# Side-chain requirements of a nanobody against a DUF1878 family protein

The chosen site on the DUF1878 family protein of Halobacillus yeomjeoni poses a mixed chemical problem: a binder must cover a largely nonpolar helical surface while accommodating the glutamates and histidines around it. All structures here were computed, as was every judgement of whether a change strengthened, weakened or preserved binding; none was measured.

Target sequence: MKKYPFKKLVIENGITEEEYHHTMQLLENLDSTYQKEIEDGLLHHETLLIHFAGMLPYKLPVQQTISALEREGYFPDLMKKLKELSEE

Starting nanobody: QVQLQESGGGLVQAGGSLRLSCAASGTTLSIHYMGWYRQAPGKEREFVATISRSGGTSYADSVKGRFTISRDNAKNTVYLQMNSLKPEDTAVYYCAVLVIRGNIDLYWGQGTQVTVSS

The predicted pose of the binder on its target:
Amino acid sequence: MKKYPFKKLVIENGITEEEYHHTMQLLENLDSTYQKEIEDGLLHHETLLIHFAGMLPYKLPVQQTISALEREGYFPDLMKKLKELSEE
Amino acid sequence: QVQLQESGGGLVQAGGSLRLSCAASGTTLSIHYMGWYRQAPGKEREFVATISRSGGTSYADSVKGRFTISRDNAKNTVYLQMNSLKPEDTAVYYCAVLVIRGNIDLYWGQGTQVTVSS
């Protein structure tokens, strides 16, 4: 049985459908921003982390959510970058 | 333990300017990022601007060219210079700081009201 750690967080923290859609839209917007920064040759992406953390629904723990999304394969390049930023 | 104190809000006419300040106290921890968010009545919180410890900045498209974020690391204080204000900028502005120490700790201020009249 494959684990679904982000789906588990959504259920455990009582994330509403509206909060879930907000989170997915936030991720799409941040991924688009990240890809544009790379295309523009920017080397520093550190503000993505506070943007993510500040816009994430308060019910979702920031670090656990990053890990869970990475493990489920959502936006893998973005999640890898956010994880790197959260460790330094 | 981190306490955030916003100031500088108020009532201003369209086209005017305000400068918001947010001072962080109660910590010896290194503050990695500081930023501003805002929330208008009945709307979701909106990202406004952030600044990293190294000075890297990011702005929402709606404020680019009008707002400038800056920080004074010696005072653990972040500023938001708001120029060419519009009625749609009316909101409670919240300061946020992010501290990284094996975990991500995000702290919020209580907010300061900015009201832009036409």
């Amino acid at each position: 049985m494959k684990k679904y750690p982000f789906k588990k967080l959504v259920i455990e923290n009582g994330i509403t459908e509206e909060e879930y859609h907000h989170t997915m839209q936030l991720l799409e917007n941040l991924d688009s921003t990240y890809q544009k920064e790379i295309e523009d040759g920017l080397l520093h992406h550190e503000t993505l982390l506070i943007h993510f953390a500040g816009m994430l629904p308060y019910k979702l723990p920031v670090q656990q959510t990053i890990s869970a999304l990475e493990r489920e394969g959502y936006f893998p390049d973005l999640m890898k970058k956010l994880k790197e930023l959260s460790e330094e | 333990q981190v306490q955030l104190q916003e100031s500088g809000g108020g009532l201003v006419q369209a086209g005017g300017s305000l400068r918001l300040s947010c001072a962080a106290s109660g910590t010896t921890l290194s503050i990695h990022y500081m930023g501003w968010y805002r929330q208008a009545p009945g709307k979701e919180r909106e990202f406004v601007a952030t600044i990293s410890r190294s000075g890297g900045t990011s702005y929402a498209d709606s404020v680019k060219g009008r707002f400038t974020i800056s920080r004074d690391n010696a005072k653990n204080t972040v500023y938001l210079q708001m120029n060419s204000l519009k009625p749609e900028d009316t909101a409670v502005y919240y300061c946020a700081v992010l501290v990284i120490r094996g975990n991500i700790d995000l702290y919020w201020g209580q907010g300061t009201q900015v009201t832009v009249s036409s």

Numbering runs sequentially along each chain, without an antibody scheme, and residues belong to the nanobody unless assigned to the target. Each variant was built on, and compared with, the best design up to that point, called the reference.

## CDR2 and the floor of the interface

The first variant combined His32Asn, Gly56Ser and Ser58Leu. His32 grazed target Glu88, while Gly56 brushed target Thr47 and Ser58 rested on it. Judged against the reference, its predicted hold was neither firmer nor looser, and it was not retained. Leu58 additionally reached target His51, but Ser56 made only glancing contacts and Asn32 no steady ones, suggesting a tolerant periphery.

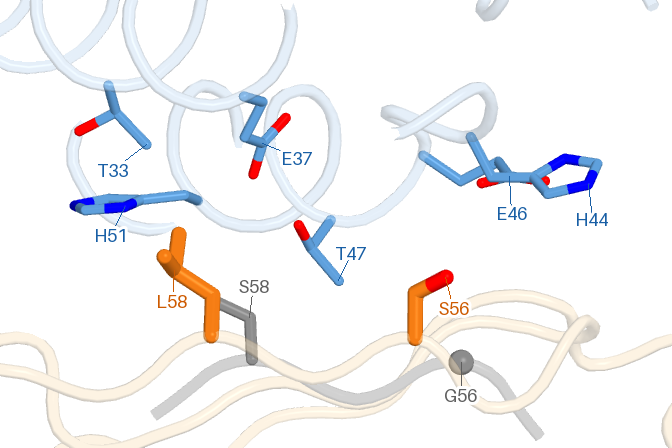
Ser58Leu and Gly56Ser near target His44, Glu46, Thr47 and His51, with old side chains gray, new ones orange and target residues blue. Only one of the repeated predictions is pictured each time, with dashes for its possible hydrogen bonds; the text follows the consensus of the predictions, so the two can differ.

Thr50Lys, again with Gly56Ser, replaced a threonine that lay against target Ile50. There was reason to expect weaker binding. No reliable pose emerged. Since Ser56 had been tolerated before, suspicion fell on the long, charged lysine beside a nonpolar side chain.

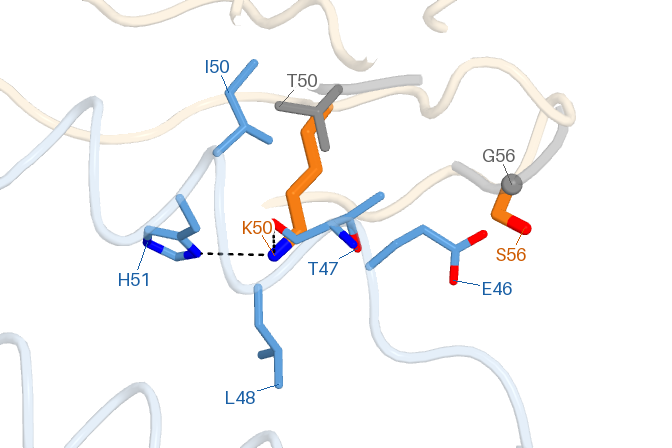
Thr50Lys and Gly56Ser beside target Glu46, Thr47, Ile50 and His51.

Gly35Arg and Ser58Thr altered a glycine just within reach of target Ile50 and the serine on target Thr47. The variant was dropped, being predicted to bind far worse. It could not be placed with confidence. Position 58 had accepted leucine, so the likelier difficulty was an arginine crowding the space that glycine left open.

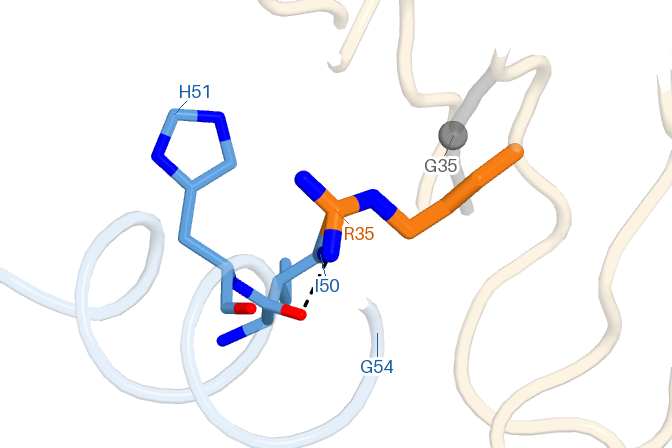
Gly35Arg facing target Ile50, His51 and Gly54.

## CDR1 and CDR3 along the target helices

His32Lys accompanied Leu98Val and Ile104Tyr. Leu98 had packed against target Leu49 and Ile50, and Ile104 against target Leu49, Val62, Gln63 and Ser86. The modelled hold was much looser than the reference's. Without a dependable pose, one could only infer that shortening one aliphatic side chain and enlarging another might have spoiled the fit around target Leu49.

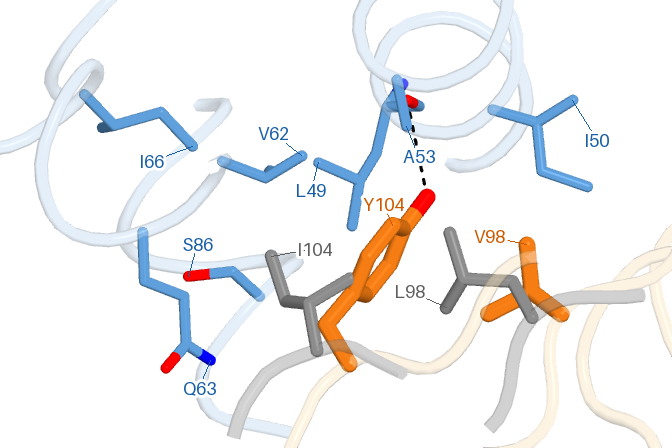
Ile104Tyr and Leu98Val around target Leu49, Ile50, Val62 and Gln63.

Tyr33Lys, Ile100Val and Leu106Tyr came next. Tyr33 had covered target Glu46 and Ile50, hydrogen-bonding to the former's backbone; Ile100 met target Ser86 and Glu88, and Leu106 target Ala53. Binding was expected to be far weaker. The complex was too uncertain to interpret, although a charge near target Ile50 or a bulky ring on target Ala53 could have been responsible.

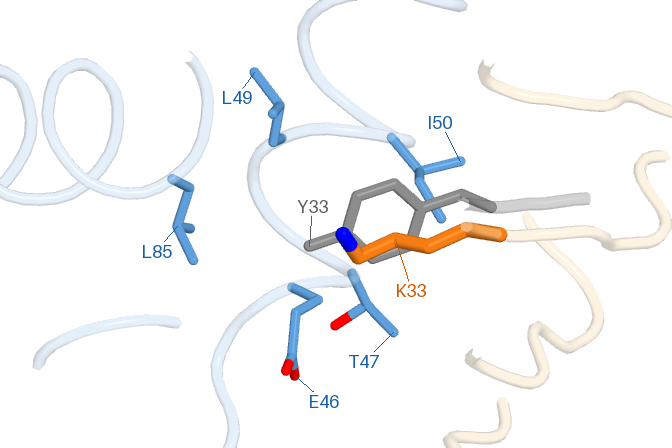
Tyr33Lys near target Glu46, Leu49 and Ile50.

Gly35Trp, Ile100Arg and Gly102Tyr enlarged three residues, which had lain near target Ile50, Glu88 and Gln63, respectively. This variant was discarded as a much poorer predicted binder. No credible pose was found. Crowding at position 35 was again plausible, but the three changes could not be separated.

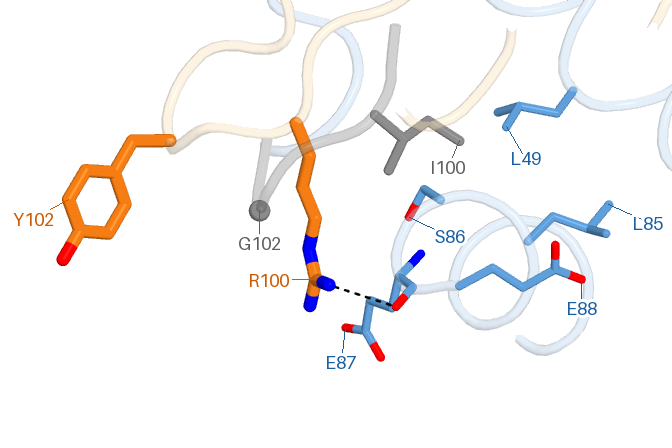
Ile100Arg and Gly102Tyr beside target Ser86, Glu87 and Glu88.

His32Phe and Gly102Glu replaced residues that only skimmed target Glu88 and Gln63, respectively. Relative to the reference, the computed hold was looser. Phe32 found no steady partner and Glu102 remained marginal, so the contacts did not explain the decline.

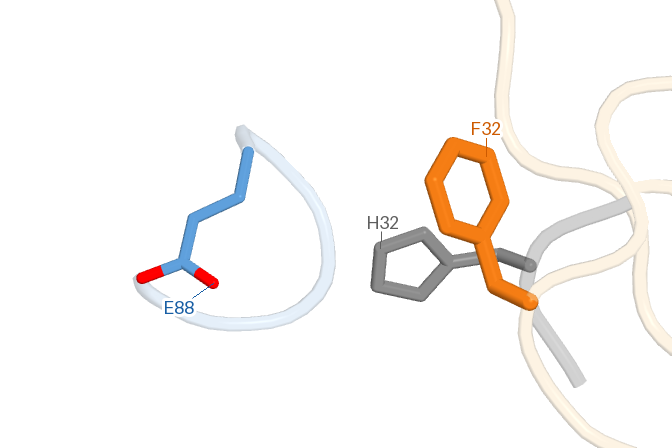
His32Phe with target Glu88.

Tyr33Pro, Thr50Asp and Ile104Lys removed two residues from target Ile50 and the isoleucine beside target Val62. The calculations suggested that binding would be about as strong as before, and the reference stood. Asp50 packed on target Thr47 and Ile50, but Pro33 and Lys104 made little contact, and Leu98 lost target Ile50. Why these losses cost so little was unclear, but neither Tyr33 nor Ile104 appeared indispensable.

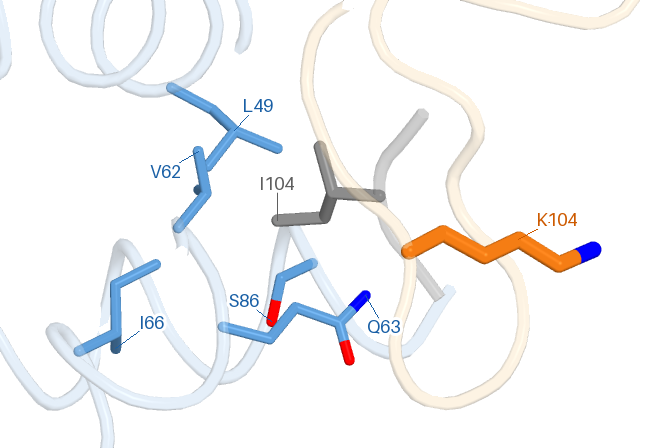
Ile104Lys among target Leu49, Val62, Gln63 and Ser86.

## The acidic margins and the neighbourhood of target Ile50

Gly56Asn and Ile100Asn placed amides at the glycine near target Thr47 and the isoleucine on target Ser86 and Glu88. The variant brought no predicted gain or loss and was set aside. Asn56 lay against target His44 and hydrogen-bonded to target Glu46, while Asn100 bonded to the backbone of target Ser86 and Glu88. These bonds may merely have repaid the cost of removing water from the amides.

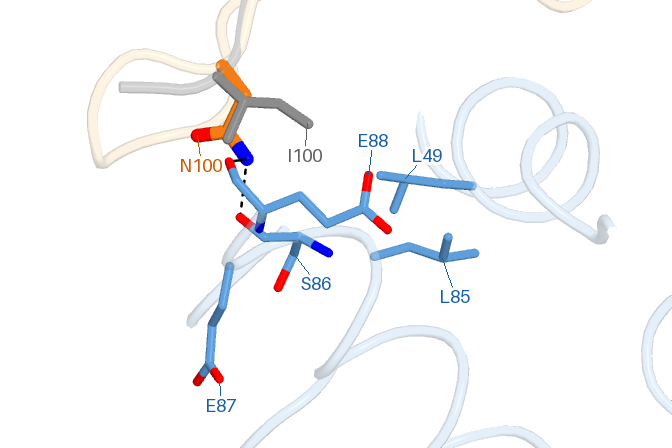
Ile100Asn beside target Ser86 and Glu88.

Tyr33Trp enlarged the ring over target Glu46 and Ile50, and Gly102Ser replaced the glycine near target Gln63. Compared with the reference, the modelled grip was looser. No trustworthy pose resulted; the indole may have been too large, or the loop may have lost useful flexibility.

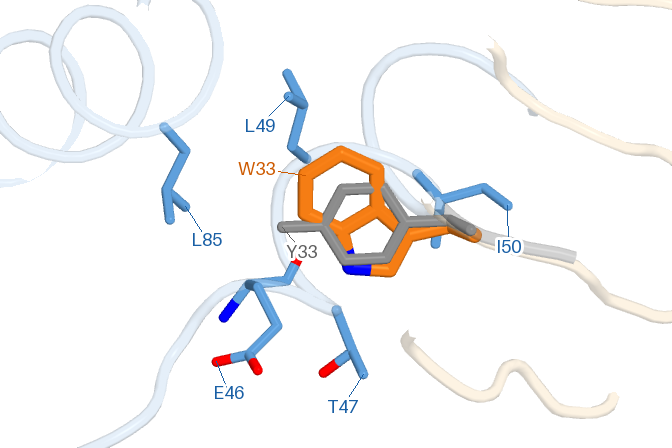
Tyr33Trp near target Glu46 and Ile50.

Tyr33His changed the same ring, while Leu106Ile moved the branch point of the side chain on target Ala53. There were grounds to expect stronger binding, and this variant became the reference. His33 still covered target Glu46 and Ile50 without tyrosine's hydrogen bond. Ile106 stayed on target Ala53, which Leu98 now also reached. The pair perhaps allowed closer seating, though neither change could be credited alone.

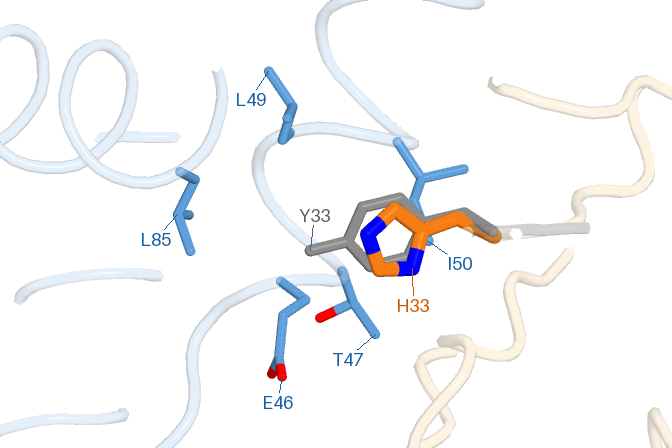
Tyr33His against target Glu46 and Ile50.

In the new reference, Thr50 rested on target Thr47 and Ile50, and Ile100 only brushed target Leu49, Leu85, Ser86 and Glu88. The variant carrying Thr50Tyr and Ile100Val was rejected, with poorer predicted binding. Tyr50 kept both partners and Val100 settled on target Ser86, but Phe47 lost target Met55 and Leu98 lost target Ala53. The tyrosine may have propped the surfaces apart.

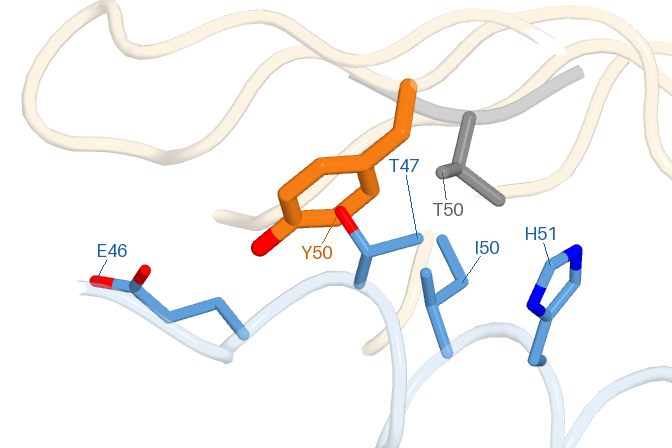
Thr50Tyr beside target Thr47, Ile50 and His51.

## The loop tips and the packing beneath them

His32Asp and Asn103Tyr replaced a histidine with no steady partner and an asparagine at the fringe of target Gln63. The predicted hold was looser than that of the reference. Neither new residue gained appreciable contact, and Leu98 again left target Ala53, possibly reflecting a shift in CDR3.

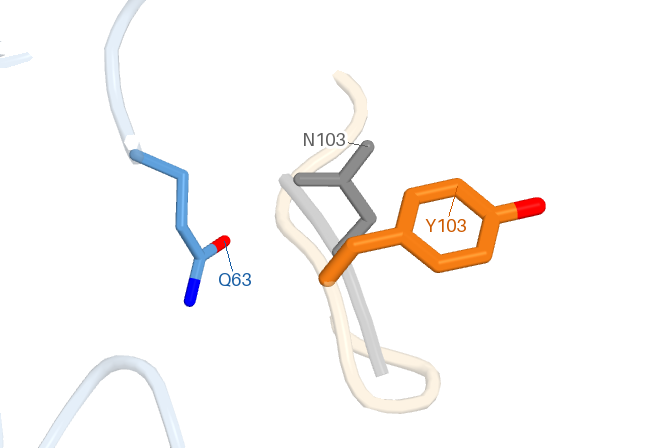
Asn103Tyr near target Gln63.

Ser54Leu removed a hydroxyl bonded to target Glu46, and Gly102Pro constrained the backbone near target Gln63. Binding was expected to remain about the same, so neither change was adopted. Leu54 scarcely reached the glutamate, Pro102 had no steady contact, and Ile104 lost its backbone hydrogen bond to target Gln63. Both bonds thus seemed dispensable in this setting.

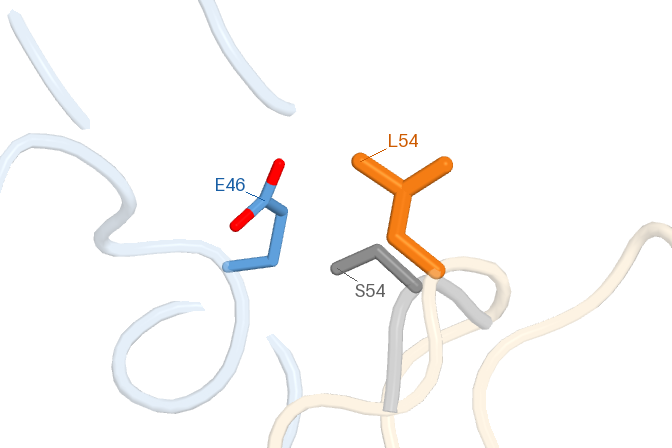
Ser54Leu beside target Glu46.

Gly56Asn, Ile100Val and Asn103Tyr were then combined, at positions only lightly touching target Thr47, the target's C-terminal end and target Gln63, respectively. Predicted to bind far better, the variant was kept as the reference. Asn56 packed against target His44, Val100 against target Ser86 and Glu88, and Tyr103 against target Gln63. New hydrogen bonds joined Arg45 to the backbone of target Leu56, and the backbone of Gly102 to that of target Glu88. Each change had appeared earlier in an unimproved variant, so their value probably depended on their companions.

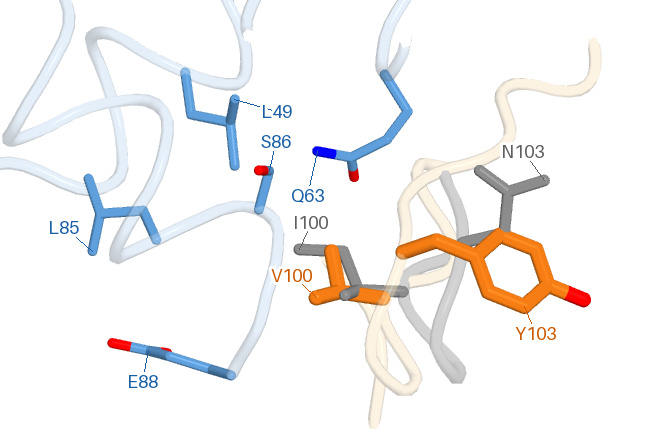
Ile100Val and Asn103Tyr near target Gln63, Ser86 and Glu88.

Gly35Lys, Leu98Ala and Tyr103Glu altered the glycine near target Ile50, the leucine spanning target Leu49, Ile50 and Ala53, and the ring on target Gln63. Against the reference, the computed hold was far looser. No convincing pose remained. The result fitted earlier signs that position 35 lacked room and position 98 needed leucine's reach, without isolating either.

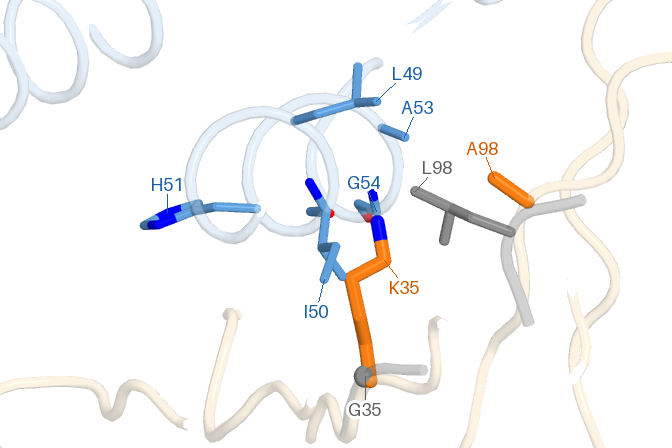
Gly35Lys and Leu98Ala near target Leu49, Ile50 and Ala53, with the variant laid onto the earlier design's pose.

## Requirements of the site

The best design overall carried Tyr33His, Gly56Asn, Ile100Val, Asn103Tyr and Leu106Ile. It had a confidently modelled interface and was predicted to bind far better than the starting nanobody.

Final nanobody: QVQLQESGGGLVQAGGSLRLSCAASGTTLSIHHMGWYRQAPGKEREFVATISRSGNTSYADSVKGRFTISRDNAKNTVYLQMNSLKPEDTAVYYCAVLVVRGYIDIYWGQGTQVTVSS

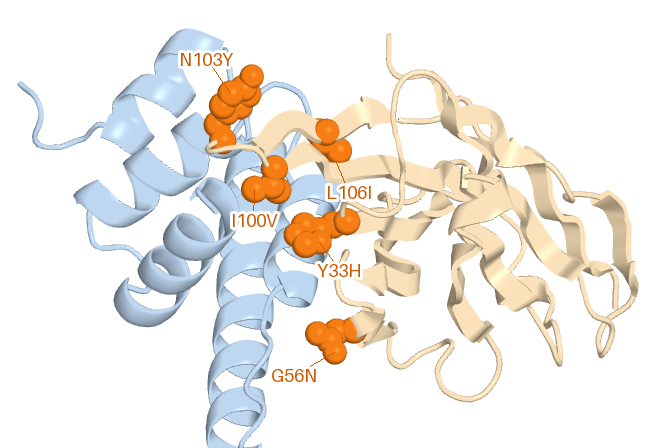
The final complex, with the target pale blue, the nanobody pale orange and side chains that differ from the start as orange spheres.

The predictions favored close, mostly nonpolar coverage of the target surface from Leu49 to Met55. Leu98, Ile104 and Ile106 supplied aliphatic packing, with His33 and Thr50 on target Ile50. The framework aromatics Tyr37, Phe47 and Trp108 covered target His51, Gly54 and Met55, although they were never varied. At the margins, the favored combination was Asn56 on target His44, a compact Val100 on target Ser86 and Glu88, and an aromatic Tyr103 on target Gln63. Gly102 offered a backbone hydrogen bond to target Glu88, with which Arg53 formed a salt bridge.

The predictions argued against large side chains at position 35, lysine or tryptophan at 33, lysine or tyrosine at 50, and shortening Leu98, although each was tested only alongside other changes. Overall, they favored a snug fit over added bulk or side-chain hydrogen bonds for their own sake.